Client: The target is a head-tail adaptor protein, or possibly one domain of it, and the binder is a nanobody.

Target sequence: MLGTETVVVAGDFVRDEDGKVTQSAGIGPVAGCQVQPLTSQELVERGRSATDDAVRVLLPITDGITRDSLLVVRGVTYQIDGNPQPYVDPDDPELSGYDIEATRREG

Starting nanobody sequence: QVQLVESGGGLVQSGDSLRLSCTASGRSISGFLMGWYRQAPGKRRELVADIEADGTAYYADSVKGRFTISRDNTKDTVYLQMNSLKPEDTAVYYCNAIDYPRVEQYWGKGTQVTVSS

Here is the predicted structure of the unmutated complex.
Amino acid sequence: MLGTETVVVAGDFVRDEDGKVTQSAGIGPVAGCQVQPLTSQELVERGRSATDDAVRVLLPITDGITRDSLLVVRGVTYQIDGNPQPYVDPDDPELSGYDIEATRREG
Amino acid sequence: QVQLVESGGGLVQSGDSLRLSCTASGRSISGFLMGWYRQAPGKRRELVADIEADGTAYYADSVKGRFTISRDNTKDTVYLQMNSLKPEDTAVYYCNAIDYPRVEQYWGKGTQVTVSS
């Protein structure tokens, strides 16, 4: 278990070729997550504004998570930055999971 | 929390017009995708029309040219003008709101539209 927070992994709303809006399938609530705000120093190191609302989310190994998934943390929706990369901790398998950076989706 | 309340439904004759309204409360709808769906007895709920925050509208083929969706963000209200009504338009009409940033969807309780031949 990476932490004690539950993060909802949601599907996004998309408009198809016929003009219809559908929501892709989400995964739902994922328990055992840890959420860490990115610091101002970390944001600057990535060439970003020090005031951006971005997080690092540690999630357990979760089938179906993709770069197009959305992470909802405490009611705030974050868009995943880059591709989710799984990590397996060789010394403590319960620390295995995804280390995902995500940026708050603007309204 | 967003609540949607539909109004303007009723019983009309084939060829008549009706205007449906949907008023939102709780939060502004200015950034939402707003839409009208309908469900006839024994059928699946189907999209009638929706309208993006920028005013771009989409219509089901069965209603193109007869129905017009519009929005007034200052009143948090979306409208469906239904002209040249047919008995096949008989259904409960539901207002729908999609809050893209929060990945949330809201539904009204619906308003009945009945078109007699």

What is the site like?

Consultant: It is mostly strands, carrying the target's Phe13, Arg15, Gly19, Val21, Leu70 and Thr77, with a loop contributing Arg105, Glu106 and Gly107. Numbering is sequential along each chain, with no antibody scheme. All structures and binding effects here are computed from modelled interfaces, not measured.

Client: Is binding lower or higher after P101V in the binder's CDR3?

Consultant: Much higher, by prediction, so this variant becomes the running best. Like proline, Val101 makes a backbone hydrogen bond to the target's Thr77 and rests against Glu106 and Gly107. The contacts therefore don't explain the gain, though removing proline's ring may let the loop settle more comfortably.

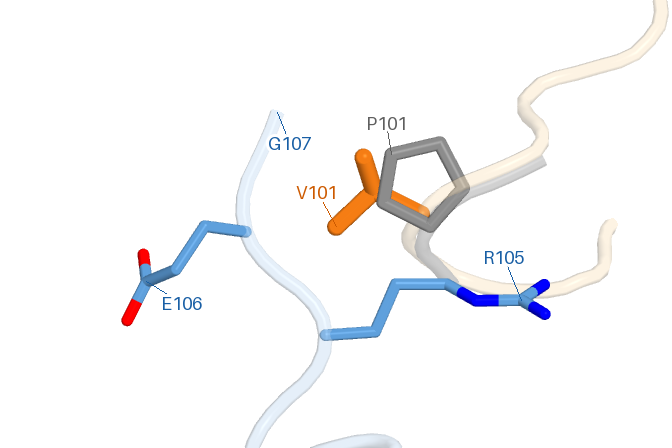
P101V near the target's Arg105, Glu106 and Gly107, with the old side chain gray, the new one orange and target residues blue. These views use one predicted model apiece and draw its polar contacts as dashes; only those that persist from model to model count as bonds in the text.

Client: Does L33K, in CDR1, help or hurt?

Consultant: It is predicted to hurt, and Leu33 stays. Both side chains touch the target's Val21, but lysine brings a positive charge to a nonpolar contact near the target's Arg15, plausibly a poorer match.

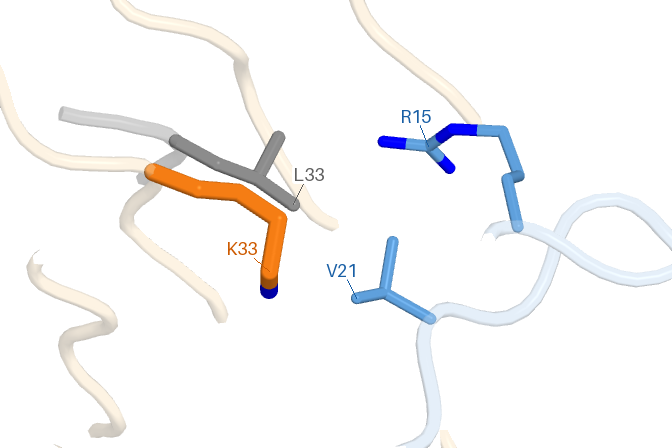
L33K with the target's Arg15 and Val21.

Client: Does V103L, in CDR3, make the association less stable?

Consultant: No, it is predicted to become more stable, and the change joins the running best. Leu103 meets the same target residues as valine, Phe13, Leu70 and Thr77, while the binder's Gln105 eases away from Phe13. Leucine's extra reach may fill this largely hydrophobic patch better.

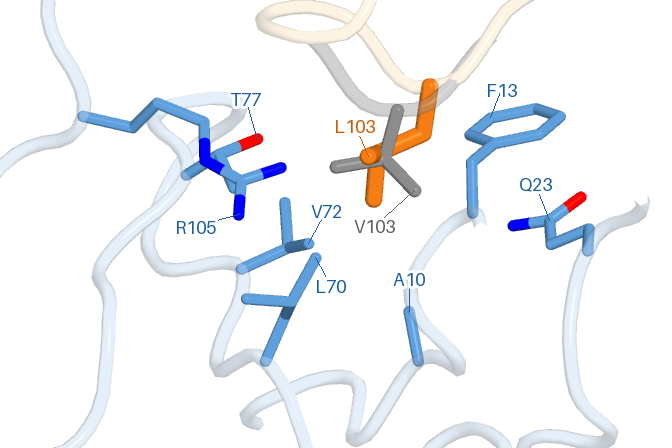
V103L among the target's Phe13, Leu70, Thr77 and their neighbours.

Client: Is binding lower or higher after L33S, D50E and L103I together?

Consultant: Predicted binding is much lower, so none is kept. The original residues cover the target's Val21, form a salt bridge with Arg15 and occupy the Leu70 patch, respectively. The variant has no reliable modelled position on the target, and I can't assign blame to one change.

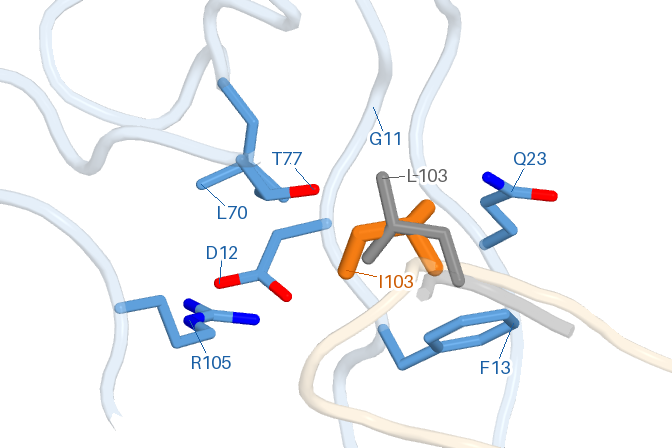
L103I with target residues including Phe13, Leu70 and Thr77.

Client: Does L33V help or hurt?

Consultant: In the model it hurts, so Leu33 remains. Leucine reaches the target's Val21, whereas the shorter valine makes no consistent target contact. Taken with the lysine result, this suggests the position needs both length and nonpolar character.

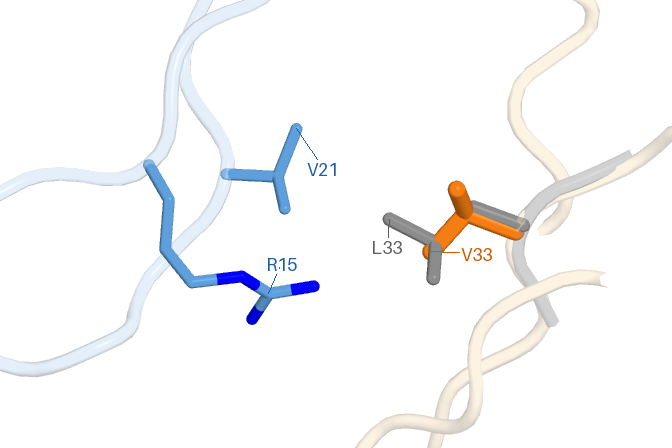
L33V beside the target's Arg15 and Val21.

Client: Do Y100F, V101S and L103I make the association less stable?

Consultant: Yes, far less stable by prediction, and the running best stands. Phe100 preserves tyrosine's contact with the target's Phe13 and its backbone hydrogen bond to Arg105. Ser101, however, loses the bond to Thr77 and only grazes the target, and Ile103 also lets go of Thr77. The binder's Gln105 returns to Phe13. The loop's hold around Thr77 seems to loosen, though the changes can't be separated here.

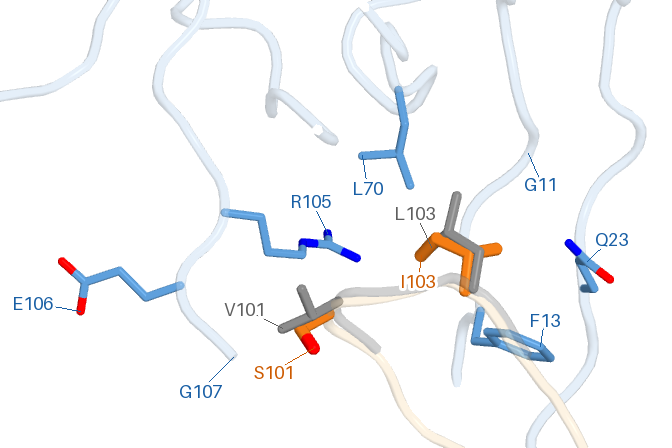
L103I and V101S with target residues including Phe13, Leu70 and Gly107.

Client: Is binding lower or higher after V101S alone?

Consultant: Lower, the model says, so Val101 stays. Serine retains the backbone hydrogen bond to the target's Thr77 but gives up valine's packing against Gly107. A small polar side chain probably covers that spot less well.

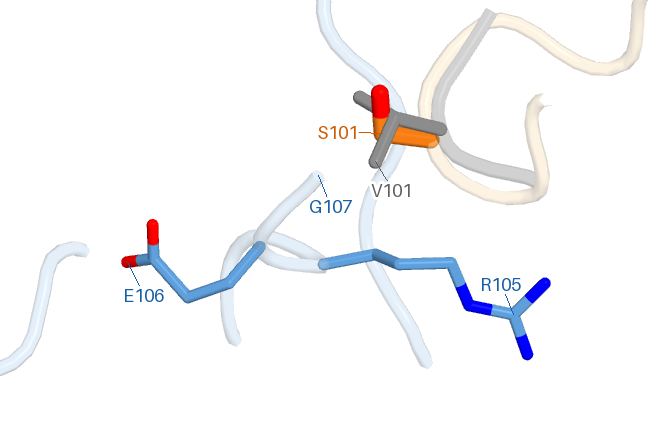
V101S next to the target's Arg105, Glu106 and Gly107.

Client: Does L103I alone help or hurt?

Consultant: It is expected to hurt, and Leu103 is retained. Isoleucine still meets the target's Phe13 and Leu70 but misses Thr77. Elsewhere, the binder's Tyr58 loses the target's Asp18 and Gly19, and its Ile98 loses Val21. Isoleucine and valine both branch right next to the backbone, and both trail leucine, which suggests that shape matters as well as size.

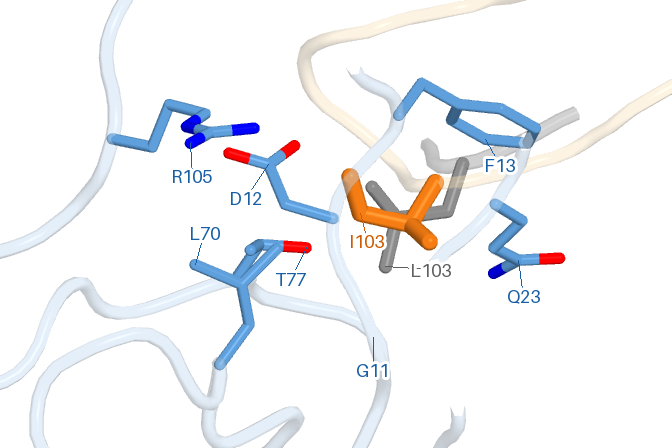
L103I against the target's Phe13, Leu70, Thr77 and nearby residues.

Client: Do I98F, Y100F and L103I make the association less stable?

Consultant: Yes, predicted stability falls sharply, and all are dropped. Beforehand, all three positions touch the target's Phe13, with Ile98 also reaching Val21. Afterwards, no dependable binding arrangement emerges. A ring at 98 might crowd the site, but that is a guess, and L103I is already unfavorable alone.

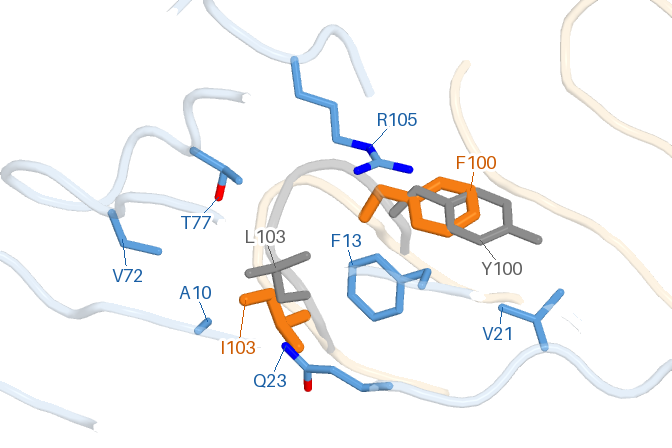
L103I and Y100F with target residues including Phe13, Val21 and Thr77.

Client: Is binding lower or higher after V101G?

Consultant: Computed binding is lower, so valine stays. Like serine, glycine keeps the backbone hydrogen bond to the target's Thr77 and loses the contact with Gly107. That supports the idea that valine's side chain contributes something the backbone cannot.

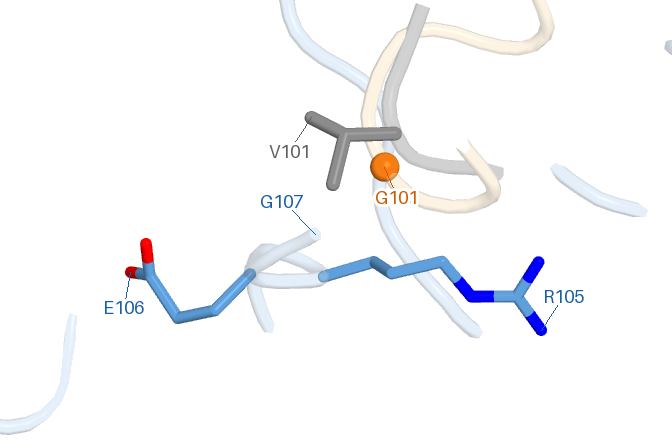
V101G by the target's Arg105, Glu106 and Gly107.

Client: Does L103P help or hurt?

Consultant: It hurts badly in the prediction and is discarded. Leucine lies across the target's Phe13, Leu70 and Thr77, whereas with proline the model cannot place the binder with confidence. Proline's short ring and restricted backbone may both shrink the contact and distort CDR3.

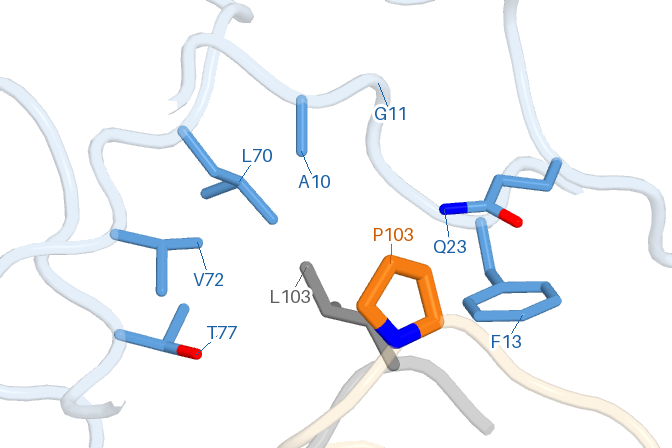
L103P laid onto the earlier design's pose, with target residues including Phe13, Leu70 and Thr77.

Client: Do F32L, D50N and Q105E make the association less stable?

Consultant: No, the modelled association becomes more stable, and all three enter the running best. In CDR2, Asn50 trades aspartate's salt bridge with the target's Arg15 for hydrogen bonds to Arg15 and the Gly19 backbone. An amide can both donate and accept such bonds, which suits these partners. The binder's Leu47 gains contact with Gly19, while its Tyr58 leaves Asp18 and Gly19.

Binder position 32 has no lasting target contact either way, and Glu105 loses glutamine's faint touch on the target's Phe13. Asn50 is the most visible difference, but the credit belongs to the set.

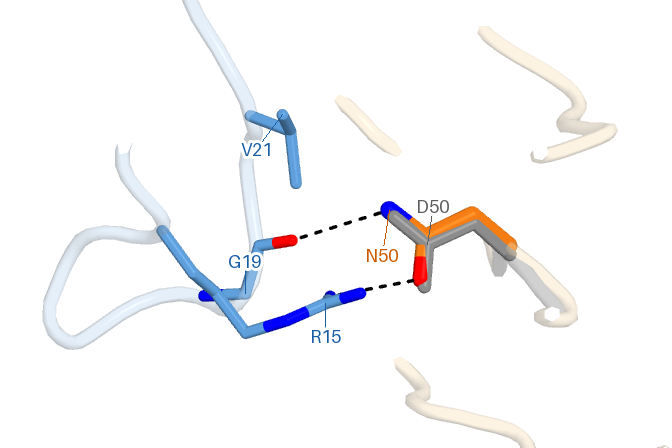
D50N with the target's Arg15, Gly19 and Val21.

Client: Is binding lower or higher after L33S, N50S and Y58L?

Consultant: It is predicted to be far lower, so the running best is unchanged. Ser33 gives up the target's Val21, Ser50 loses asparagine's hydrogen bonds, and both merely brush Arg15. Leu58 lies against Arg15, as tyrosine does in the running best. The binder's Leu47 also loses the target's Lys20. Its Tyr37 gains a hydrogen bond to the Val21 backbone and its Glu105 touches Phe13, but these apparently cannot make up for the losses.

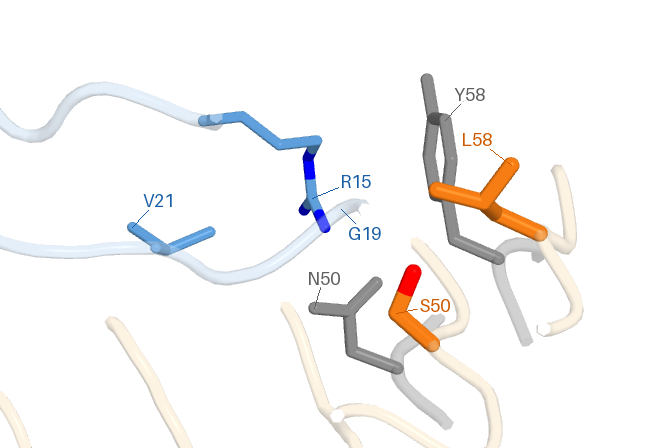
N50S and Y58L near the target's Arg15, Gly19 and Val21.

Client: Do L33Y, I98V and Y100R help or hurt?

Consultant: Together they hurt predicted binding and aren't kept. Tyr33 still touches the target's Val21, Val98 still touches Phe13 and Val21, and the binder's Glu105 reaches Phe13. Arg100 keeps tyrosine's contacts and adds a salt bridge to the target's Asp12, but also puts positive charge near the target's Arg105. Repulsion may offset the new bridge, or the other changes may fit less snugly.

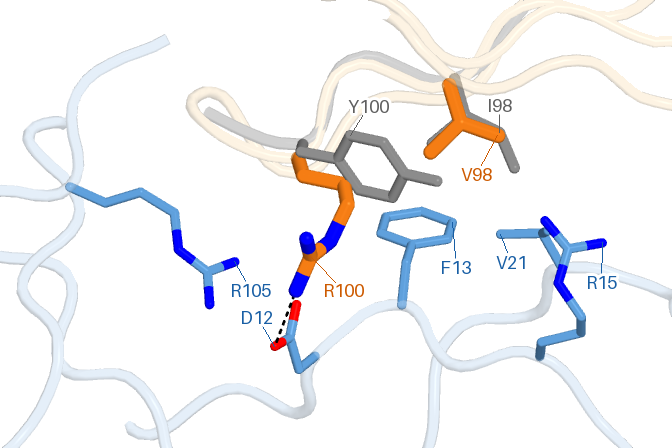
Y100R and I98V with the target's Asp12, Phe13, Arg15, Val21 and Arg105.

Client: Do N50D, Y100F and L103V make the association less stable?

Consultant: Yes, the computed association is much less stable, so the running best holds. Asp50 regains the salt bridge to the target's Arg15 but loses the Gly19 hydrogen bond. Phe100 keeps tyrosine's contacts and adds Val21, while Val103 has the same partners as leucine. The binder's Glu105 meets Phe13, but its Tyr37 and Leu47 lose Lys20 and Gly19, respectively. Undoing the favorable V103L probably contributes, though the individual shares are unknown.

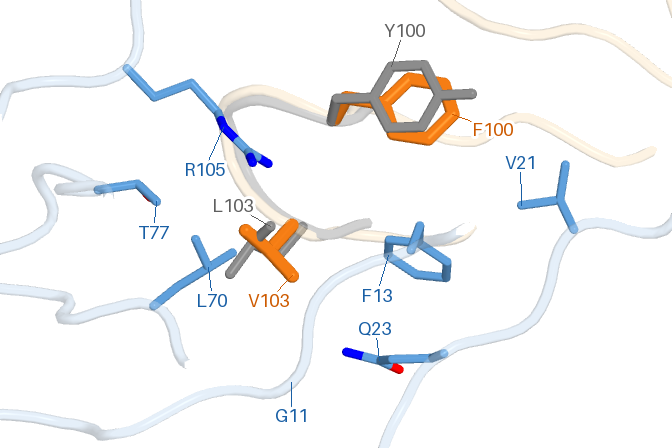
L103V and Y100F with target residues including Phe13, Val21, Leu70 and Thr77.

Client: Is binding lower or higher after Y58Q, Y100Q and V101E?

Consultant: Much lower in the model, and none carries forward. The old side chains lie against the target's Arg15, Phe13 and the Arg105 to Gly107 loop, respectively. With polar or charged replacements, the binder's placement becomes uncertain. Losing so much aromatic and nonpolar surface at once is a plausible cause.

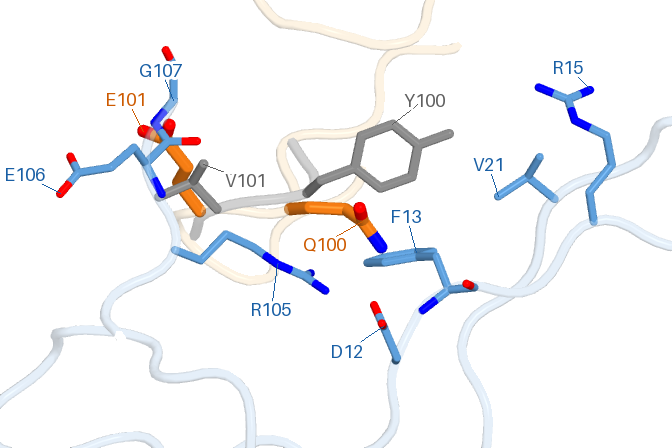
Y100Q and V101E laid onto the earlier design's pose, with target residues including Phe13, Arg105 and Gly107.

Client: Do I98L, Y100I and L103F help or hurt?

Consultant: They are predicted to hurt a great deal and are set aside. Leu98 keeps the target's Phe13 and Val21. Ile100 still touches Phe13 but loses the backbone hydrogen bond to the target's Arg105. Phe103 adds Ala10 and Val72 to leucine's partners. Touching more of the target is no guarantee of a better fit, and the bulkier ring or the lost bond could be responsible.

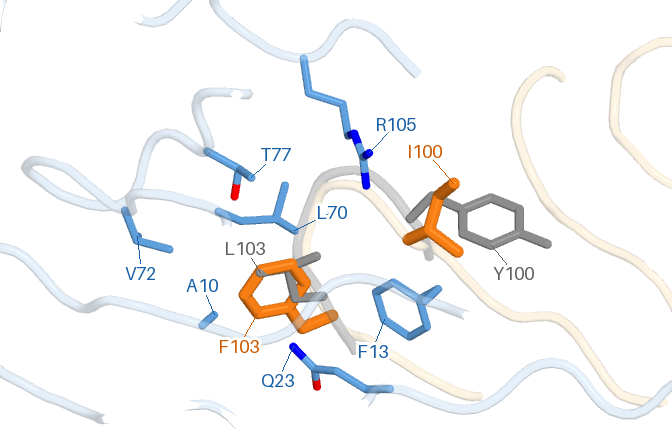
L103F and Y100I with target residues including Ala10, Phe13, Val72 and Arg105.

Client: Do E52W, D99V and L103V make the association less stable?

Consultant: Yes, predicted stability drops steeply, and the running best stays. Glu52 forms a salt bridge with the target's Arg15, which tryptophan cannot do. Asp99 only skims Phe13, and Leu103 occupies the Leu70 patch. The variant yields no trustworthy complex, so its contacts can't tell us which change matters most.

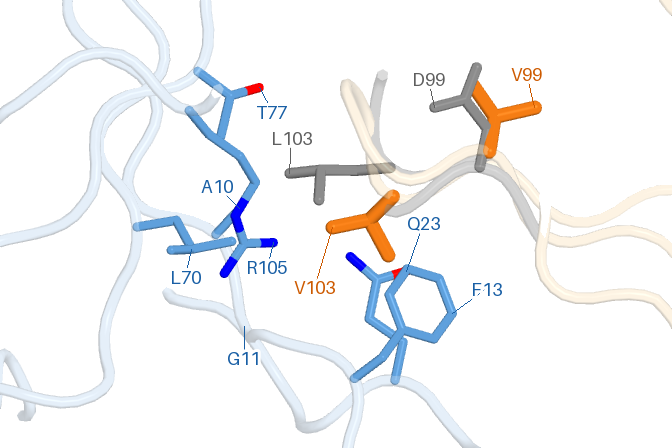
L103V and D99V laid onto the earlier design's pose, with target residues including Phe13, Leu70 and Thr77.

Client: Which design is best overall?

Consultant: The one carrying F32L, D50N, P101V, V103L and Q105E. It is predicted to bind far better than the start, with a confidently modelled interface.

Final nanobody sequence: QVQLVESGGGLVQSGDSLRLSCTASGRSISGLLMGWYRQAPGKRRELVANIEADGTAYYADSVKGRFTISRDNTKDTVYLQMNSLKPEDTAVYYCNAIDYVRLEEYWGKGTQVTVSS

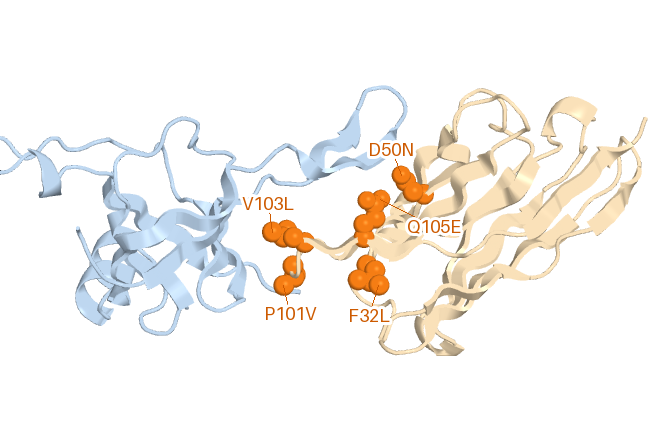
The whole final complex, with the target pale blue, the binder pale orange and side chains that differ from the start as orange spheres.

Client: So what does this target want from a binder?

Consultant: The predictions favor a close-fitting, largely hydrophobic CDR3 around the target's Phe13, supplied by Ile98, Tyr100 and Leu103, with backbone hydrogen bonds from binder positions 100 and 101 to the target's Arg105 and Thr77. The clearest preferences are valine at 101 against the target's Gly107, leucine at 103 across Phe13, Leu70 and Thr77, and leucine at 33 on Val21.

Around the target's Arg15, they favor the binder's polar Asn50, acidic Glu52 and aromatic Tyr58, with framework Tyr37 on the target's Lys20 and Leu47 on Gly19 and Lys20. Those choices, like Ile98 and Tyr100, are less certain because none is varied alone.

They disfavor proline at 101 or 103, serine or glycine at 101, valine or isoleucine at 103, and lysine or valine at 33.